Target, an HPt domain-containing protein from an unclassified Pseudomonas: MDSFFRYAQYHDVIFPDGMGDSKRLVAGFKGAECAVSAVKYLARGDRGRLLMFIQQVRSVNRSDVDVLLAAVDARDRIWVAKCAHKILGSAGVFKYESLVKHCGFMESACVNESWVVLVELSKRIKWLICQLDKSLAVLIAEEN

Starting design, a 63-residue minibinder: MNEEVEGIIDTVLRIKGNPNASPEEKEEAKRLHKKGMRLLHRYEDELSDKTLTRLIIVLTRHY

This is the structural model for those sequences.
């Protein structure tokens, strides 16, 4: 409730008329739990593969978000759009719907939206990646 | 299905491993990456453990 409520209020302030139905965007997209389930399903019960997939996802996401933030700091719209596209691709492998949708929106937003909007989108994408990273860390602890 | 997916993997890895790949080859790697995503989502249960693992690693890597 608090995280959803804060996101909806923050989003409304930042995107009052540009996002339309921002609260429905949050409600319509699956969170990190869906991605954790996909990682487990693809590992097919093999602990070694599960740990390998988790390390791959965490490594790629951490690297990709750092590059995205650097591109935003550089105010380079072409570079930002490329970074968002890369994150979208890897998020799709594990069916992280909320991350896929936010990266798609950021890619489109790079065309015309203000840097205030792009900065806030990058923070949201970082938060989504951090949520998955935390959930995967819990899963690693349970497997040990 | 494993042979088709292994062919996609091998081609994508060859192109991404070649810094001198032509623009046409780079576009082909993008198309094959998208095809790999479709095959994963549709046929993941039909792939061997080895092929599935290779596909997931390739689809999540960036070069």

The binder met a largely helical site on the target through its second and third helices and the loop between them. The site comprised a nonpolar patch (target Leu42, Phe53, Val93 and Phe94), bordered by target Tyr41, Arg44, Arg49, Gln56, Lys86 and Lys95. All structures and binding changes were computed predictions, not laboratory measurements. Each trial made substitutions in the binder and was compared with the parent sequence, the best design up to that point.

Trial 1 introduced Arg61Gln in helix 3, where the arginine had only grazed target Gln56. The predicted complex was tighter, and Gln61 was retained. The glutamine lay loosely against target Gln56 and Lys86, while binder Thr60 gained a backbone hydrogen bond to that lysine and binder His41 lost its packing on target Lys95. Removing a positive charge near target Lys86 may have eased repulsion.

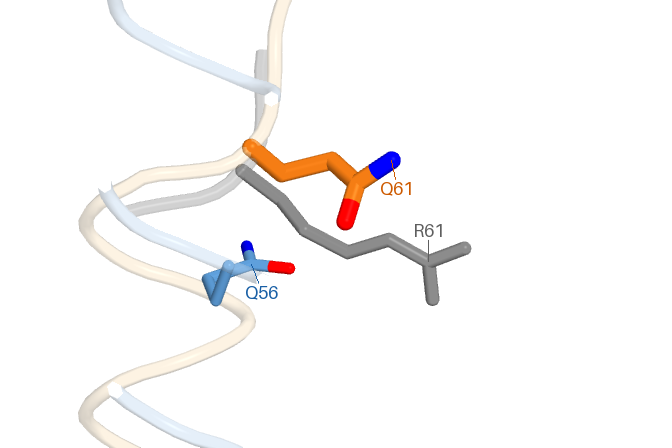
Arg61Gln beside target Gln56, with the old side chain in gray, the new one in orange and target residues in blue. The close-ups each come from a single predicted structure, whose polar contacts are dashed; the text goes by what most predictions agree on, which may be fewer bonds.

Trial 2 combined Leu40Phe in helix 2 with Ile56Lys in helix 3. Leu40 had rested on target Val93, and Ile56 on target Leu42, Phe53, Val93 and Phe94. The predicted effect was, in short, far worse binding, and the pair was discarded. No reliable bound structure emerged. Burying a charged lysine in the nonpolar patch was a plausible cause, although this trial could not separate the substitutions.

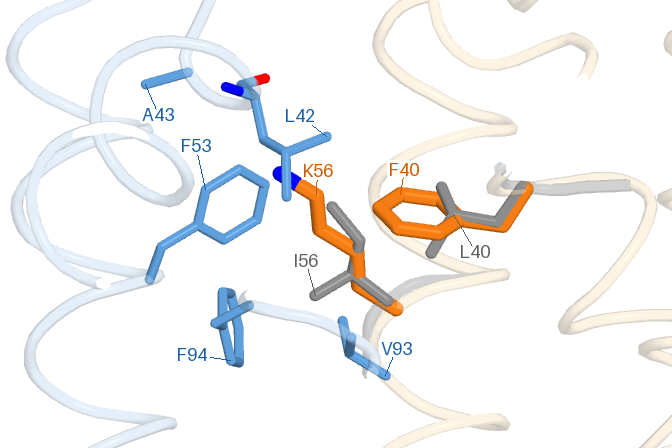
Ile56Lys and Leu40Phe laid onto the parent pose, with target Leu42, Phe53, Val93 and Phe94.

Trial 3 tested Leu40Phe alone, again replacing the leucine that lay on target Val93. It was expected to strengthen binding and was carried forward. Phe40 reached target Leu42 as well as Val93, binder Met37 shifted from target Gly92 to Gly89, and binder Leu52 left target Leu42. The larger ring probably covered the patch more fully. This result also implicated Lys56 in the preceding loss.

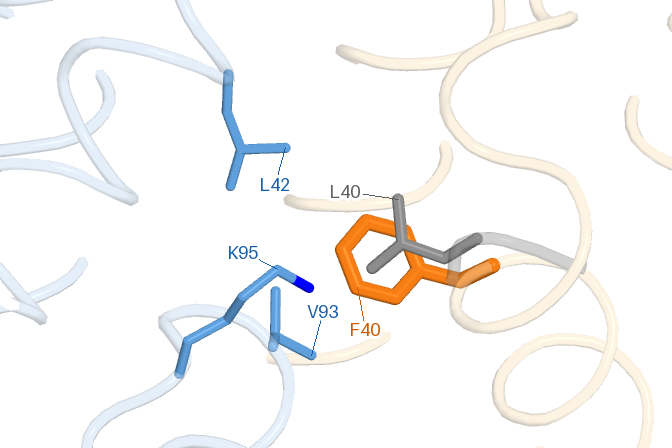
Leu40Phe with target Leu42, Val93 and Lys95.

Trial 4 paired Asp49Asn with Ile56Leu, both in helix 3. Asp49 had formed salt bridges with target Arg44 and Arg49, and Ile56 had sat in the nonpolar patch. Predicted affinity fell sharply, and the parent sequence was kept. The variant could not be placed on the target with confidence. Asparagine lacks the charge for those salt bridges, and leucine branches differently from isoleucine, so either could have contributed.

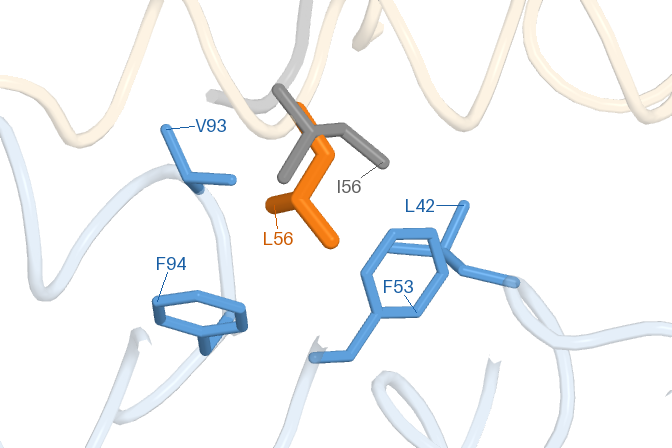
Ile56Leu among target Leu42, Phe53, Val93 and Phe94.

Trial 5 made Leu47Met in the loop and Ile57Asp in helix 3. The backbone of Leu47 had hydrogen bonded to target Arg44, and Ile57 had leaned on target Gln56. With these applied, modelled binding weakened greatly, and neither was retained. The binding geometry was left uncertain. Methionine could in principle keep a backbone bond, whereas aspartate removes nonpolar surface and suits a helix poorly, making it the likelier, though unproven, cause.

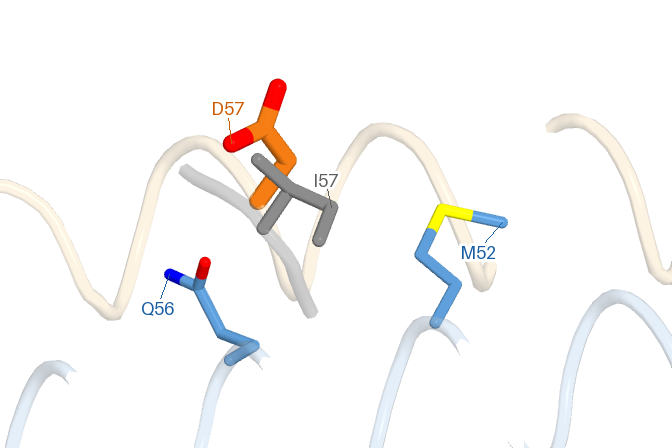
Ile57Asp laid onto the parent pose, near target Met52 and Gln56.

Trial 6 combined His41Asp in helix 2 with Thr60Leu in helix 3. His41 had lain against target Gly92, while Thr60 had hydrogen bonded to target Gln56 and contacted target Ser90, Val93 and Phe94. The pair was strongly unfavorable for predicted binding and was dropped. Asp41 only brushed target Lys95, and Leu60 kept the threonine's neighbors without the hydrogen bond. Binder Met37 regained target Gly92, but binder Thr53 and Ile56 lost target Met52 and Phe94, respectively. Helix 3 may have been seated less closely.

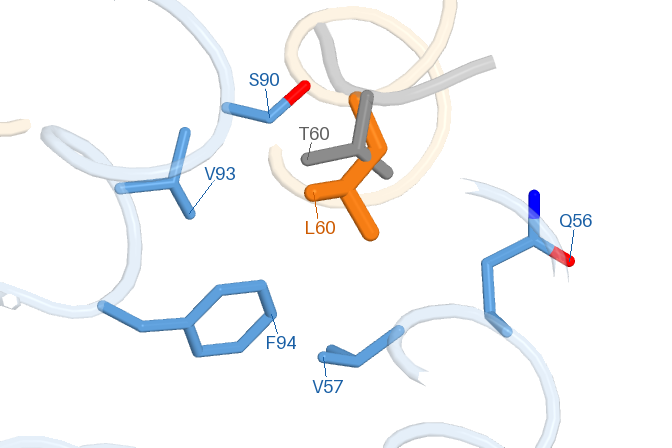
Thr60Leu with target Gln56, Ser90, Val93 and Phe94.

Trial 7 introduced Thr53Val and His62Asp in helix 3. Thr53 had contacted target Met52 and Phe53, and His62 had touched target Val60. The complex was predicted to be much weaker, so the parent sequence stood. No dependable pose was obtained. Valine nearly matches threonine in shape but lacks its hydroxyl, and aspartate would bring a charge toward a nonpolar residue; the data did not show which mattered.

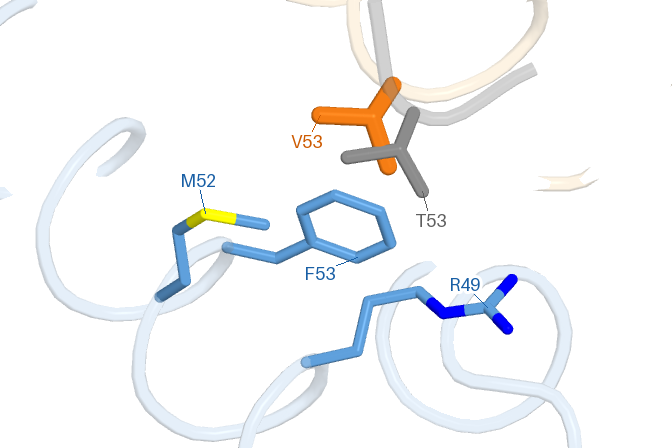
Thr53Val near target Arg49, Met52 and Phe53.

Trial 8 tested His41Phe, at the helix 2 position that rested on target Gly92. In a word, predicted binding was worse, and the histidine was kept. Phe41 lay on the same glycine and gained nothing else, so the contacts did not explain the decline. Histidine can donate a hydrogen bond, as it had to the backbone of target Gly92 in the starting design, and losing that capacity may have mattered.

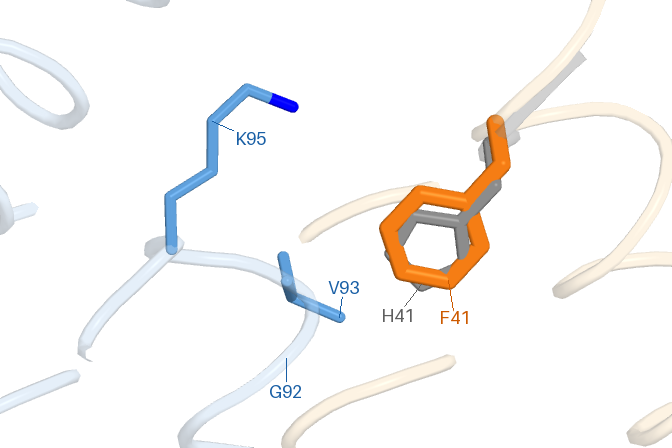
His41Phe with target Gly92, Val93 and Lys95.

Trial 9 paired Phe40Ile with Asp45Glu in helix 2. Phe40 had spanned target Leu42 and Val93, and Asp45 had hydrogen bonded to target Tyr41. The pair was expected to weaken binding and was set aside. Ile40 held only target Leu42, and Glu45 merely skimmed target Tyr41 and Arg44. Binder Ile56 lost target Val93, and binder Glu44 lost a salt bridge to target Lys95. New hydrogen bonds from binder His41 to the backbone of target Gly92 and Val93 apparently did not compensate.

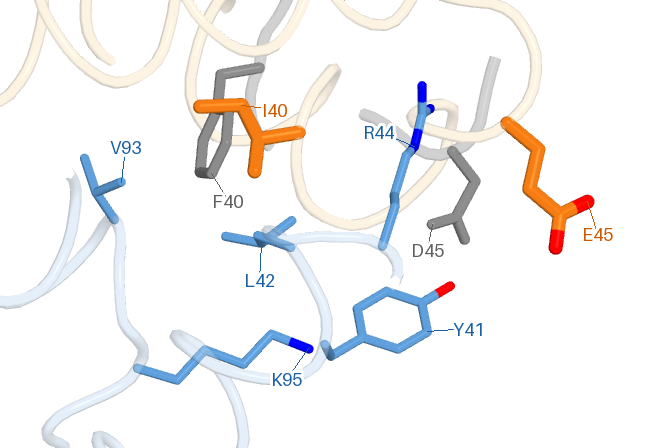
Phe40Ile and Asp45Glu with target Tyr41, Leu42, Arg44 and Val93.

Trial 10 made Ile57Gln and Thr60Glu in helix 3. Both original residues had contacted target Gln56, and Thr60 had also lain on target Ser90, Val93 and Phe94. Computed affinity dropped steeply, and both were rejected. The prediction did not settle on a bound arrangement. A carboxylate against target Val93 and Phe94 would probably be costly to bury, and glutamine at position 57 may have added to the loss.

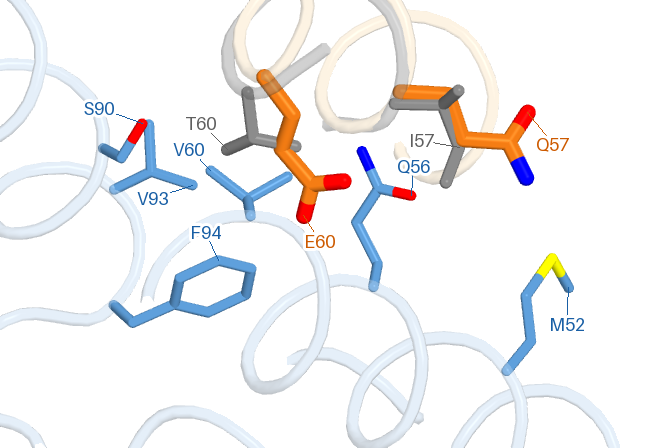
Thr60Glu and Ile57Gln laid onto the parent pose, with target Met52, Gln56, Val93 and Phe94.

Trial 11 combined Asp49Thr and Leu52Arg in helix 3. Asp49 had paired with target Arg44 and Arg49, and Leu52 had rested against target Arg44. Once these were applied, predicted binding became far weaker, leaving the parent sequence unchanged. No trustworthy complex was produced. Together the substitutions removed a negative charge and added a positive one beside the target arginines, plausibly turning attraction into repulsion.

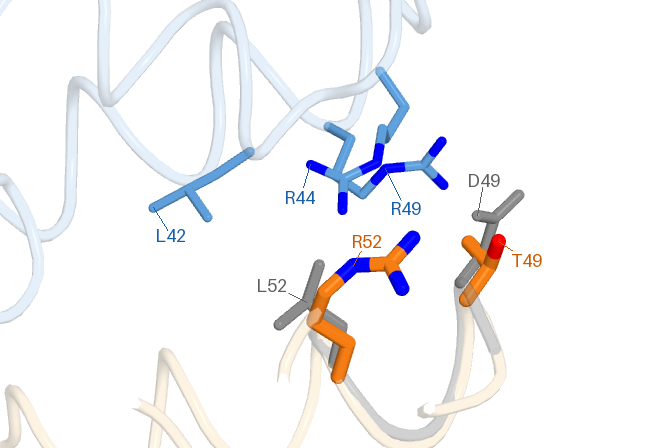
Asp49Thr and Leu52Arg with target Leu42, Arg44 and Arg49.

Trial 12 introduced Phe40Leu and Gln61Ile. Phe40 had covered target Leu42 and Val93, while Gln61 had lightly touched target Gln56 and Lys86. The combination was highly unfavorable for modelled binding and was not kept. Its placement on the target was unreliable. Since Leu40 had been compatible with Gln61 in trial 1, the smaller residue at position 40 seemed insufficient to explain this. Isoleucine was probably a poor match for the polar surroundings of position 61.

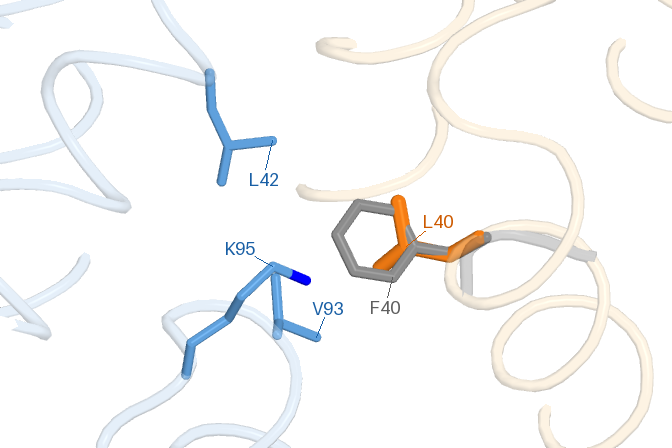
Phe40Leu laid onto the parent pose, with target Leu42, Val93 and Lys95.

Trial 13 paired Ile56Val with His62Thr in helix 3. Ile56 had contacted target Leu42, Phe53, Val93 and Phe94, and His62 had lain against target Val60. The predicted complex was tighter, and both substitutions entered the parent sequence. Val56 gave up only target Leu42, which binder Leu52 now contacted again. Thr62 sat loosely near target Val60, Ser63, Asp64 and Lys86. Valine keeps isoleucine's branching with less bulk and may have let the helix settle, but its effect was not separated from that of Thr62.

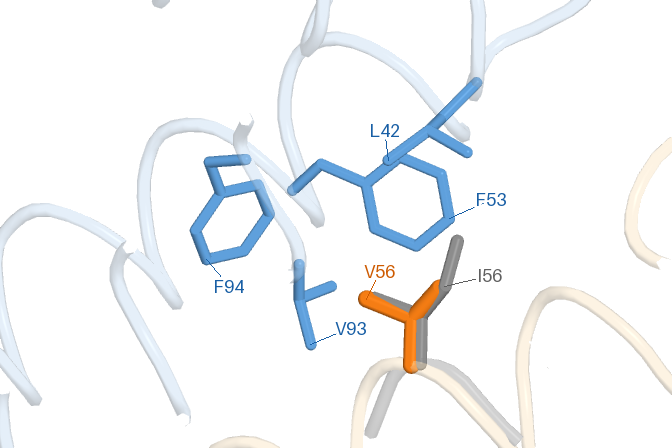
Ile56Val with target Leu42, Phe53, Val93 and Phe94.

Trial 14 made His33Leu and Gly36Leu in helix 2, where neither residue had been in sustained contact with the target. The prediction was, in short, better binding, and both were retained. The leucines also stayed clear of the target. However, binder Gln61 gained a hydrogen bond to target Gln56 while losing a backbone bond to target Lys86, binder Thr60 exchanged packing on target Ser90 for a backbone hydrogen bond, and binder Tyr63 reached target His85. Leucine favors helices far more than glycine does, so the pair may have acted by firming up the binder's fold.

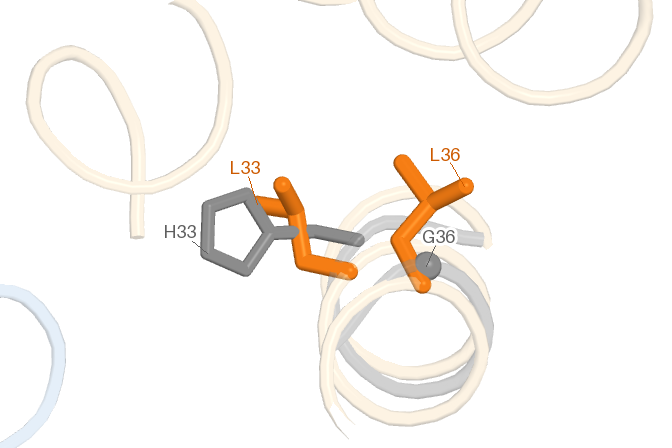
His33Leu and Gly36Leu, with no target residue close enough to be drawn.

Trial 15 combined Glu44Trp in helix 2 with Leu47Gln in the loop. Both original residues had made backbone hydrogen bonds to target Arg44, and Glu44 had formed a salt bridge with target Lys95. The pair was expected to weaken binding greatly and was discarded. The backbone bonds persisted and Trp44 lay against target Tyr41 and Leu42, but the salt bridge disappeared, as did the hydrogen bond from binder Asp45 to target Tyr41. The added aromatic surface apparently could not replace these polar interactions, and Gln47 may also have contributed.

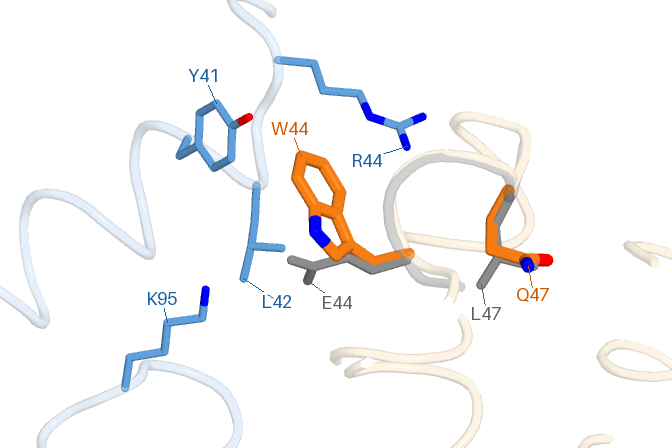
Glu44Trp and Leu47Gln with target Tyr41, Leu42, Arg44 and Lys95.

Trial 16 tested Met37Ile in helix 2, where the methionine had extended to target Gly89 and Val93. Predicted affinity worsened markedly, and Met37 was kept. Ile37 made no lasting contact with the target, and binder Gln61 lost its hydrogen bond to target Gln56. The shorter, branched side chain probably could not reach the surface exposed at the target glycine.

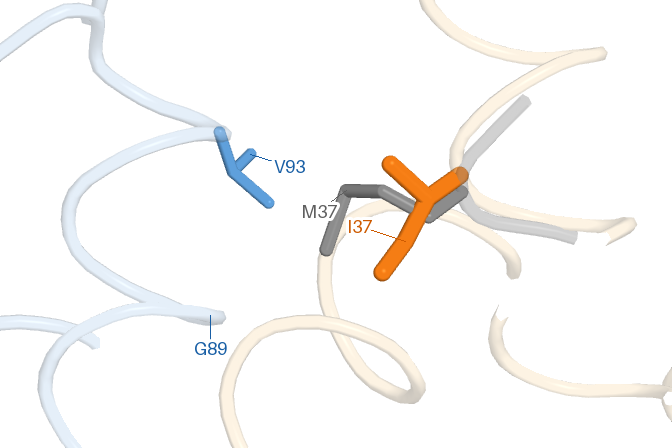
Met37Ile with target Gly89 and Val93.

Trial 17 paired Thr53Glu with Thr60Leu in helix 3. Thr53 had lain on target Met52 and Phe53, while Thr60 had hydrogen bonded to target Gln56, Lys86 and Ser90 and rested on target Val93 and Phe94. With both applied, modelled binding was essentially unchanged, and the parent sequence was kept. Glu53 preserved its packing and added a salt bridge to target Arg49. Leu60 gained packing on target Val57 and Ser90 but kept only the hydrogen bond to target Lys86. Binder Ile57 gained target Met52, and binder Val56 lost target Phe94. Gains and losses may have cancelled. The tolerance of Leu60 here cast suspicion on Asp41 in trial 6, although the backgrounds differed.

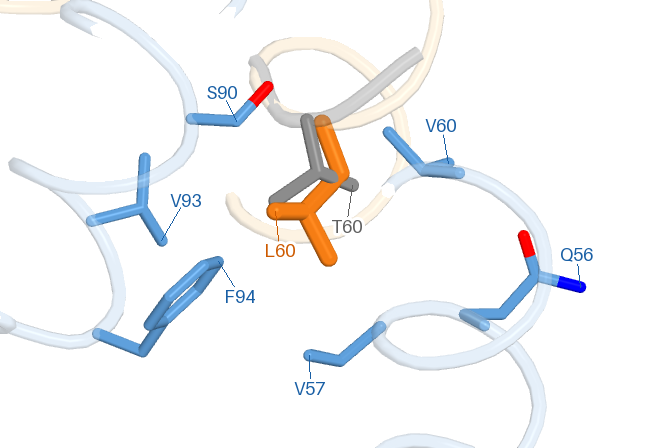
Thr60Leu with target Gln56, Val57, Ser90, Val93 and Phe94.

The best design was that of trial 14, carrying His33Leu, Gly36Leu, Leu40Phe, Ile56Val, Arg61Gln and His62Thr. Its interface was modelled with confidence, and it was predicted to bind far better than the starting design.

Final design: MNEEVEGIIDTVLRIKGNPNASPEEKEEAKRLLKKLMRLFHRYEDELSDKTLTRLVIVLTQTY

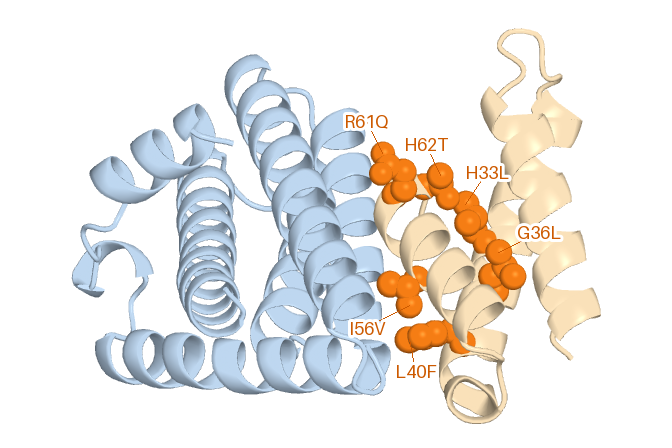
The final complex, with the target in pale blue, the binder in pale orange and side chains that differ from the start as orange spheres.

Overall, the predictions favored a closely fitted nonpolar center around target Val93: a long, flexible methionine at binder position 37, an aromatic ring at 40 and a compact, branched residue at 56, supported by Leu52, Ile57 and Leu59. At the rim they favored acidic residues, with binder Asp49 facing target Arg44 and Arg49, binder Glu44 facing target Lys95 and binder Asp45 bonding to target Tyr41. Neutral polar residues at binder positions 60 and 61 suited target Gln56, although leucine at 60 was tolerated alongside Glu53. Leucines at 33 and 36 were jointly favorable without touching the target.

The clearest substitutions to avoid were isoleucine at 37, phenylalanine at 41, lysine at 56 and isoleucine at 61. The predictions also disfavored variants that removed the acid at 44 or 49, made 57 polar, or placed a charge at 52 or 60, though each of these was tested only together with another substitution.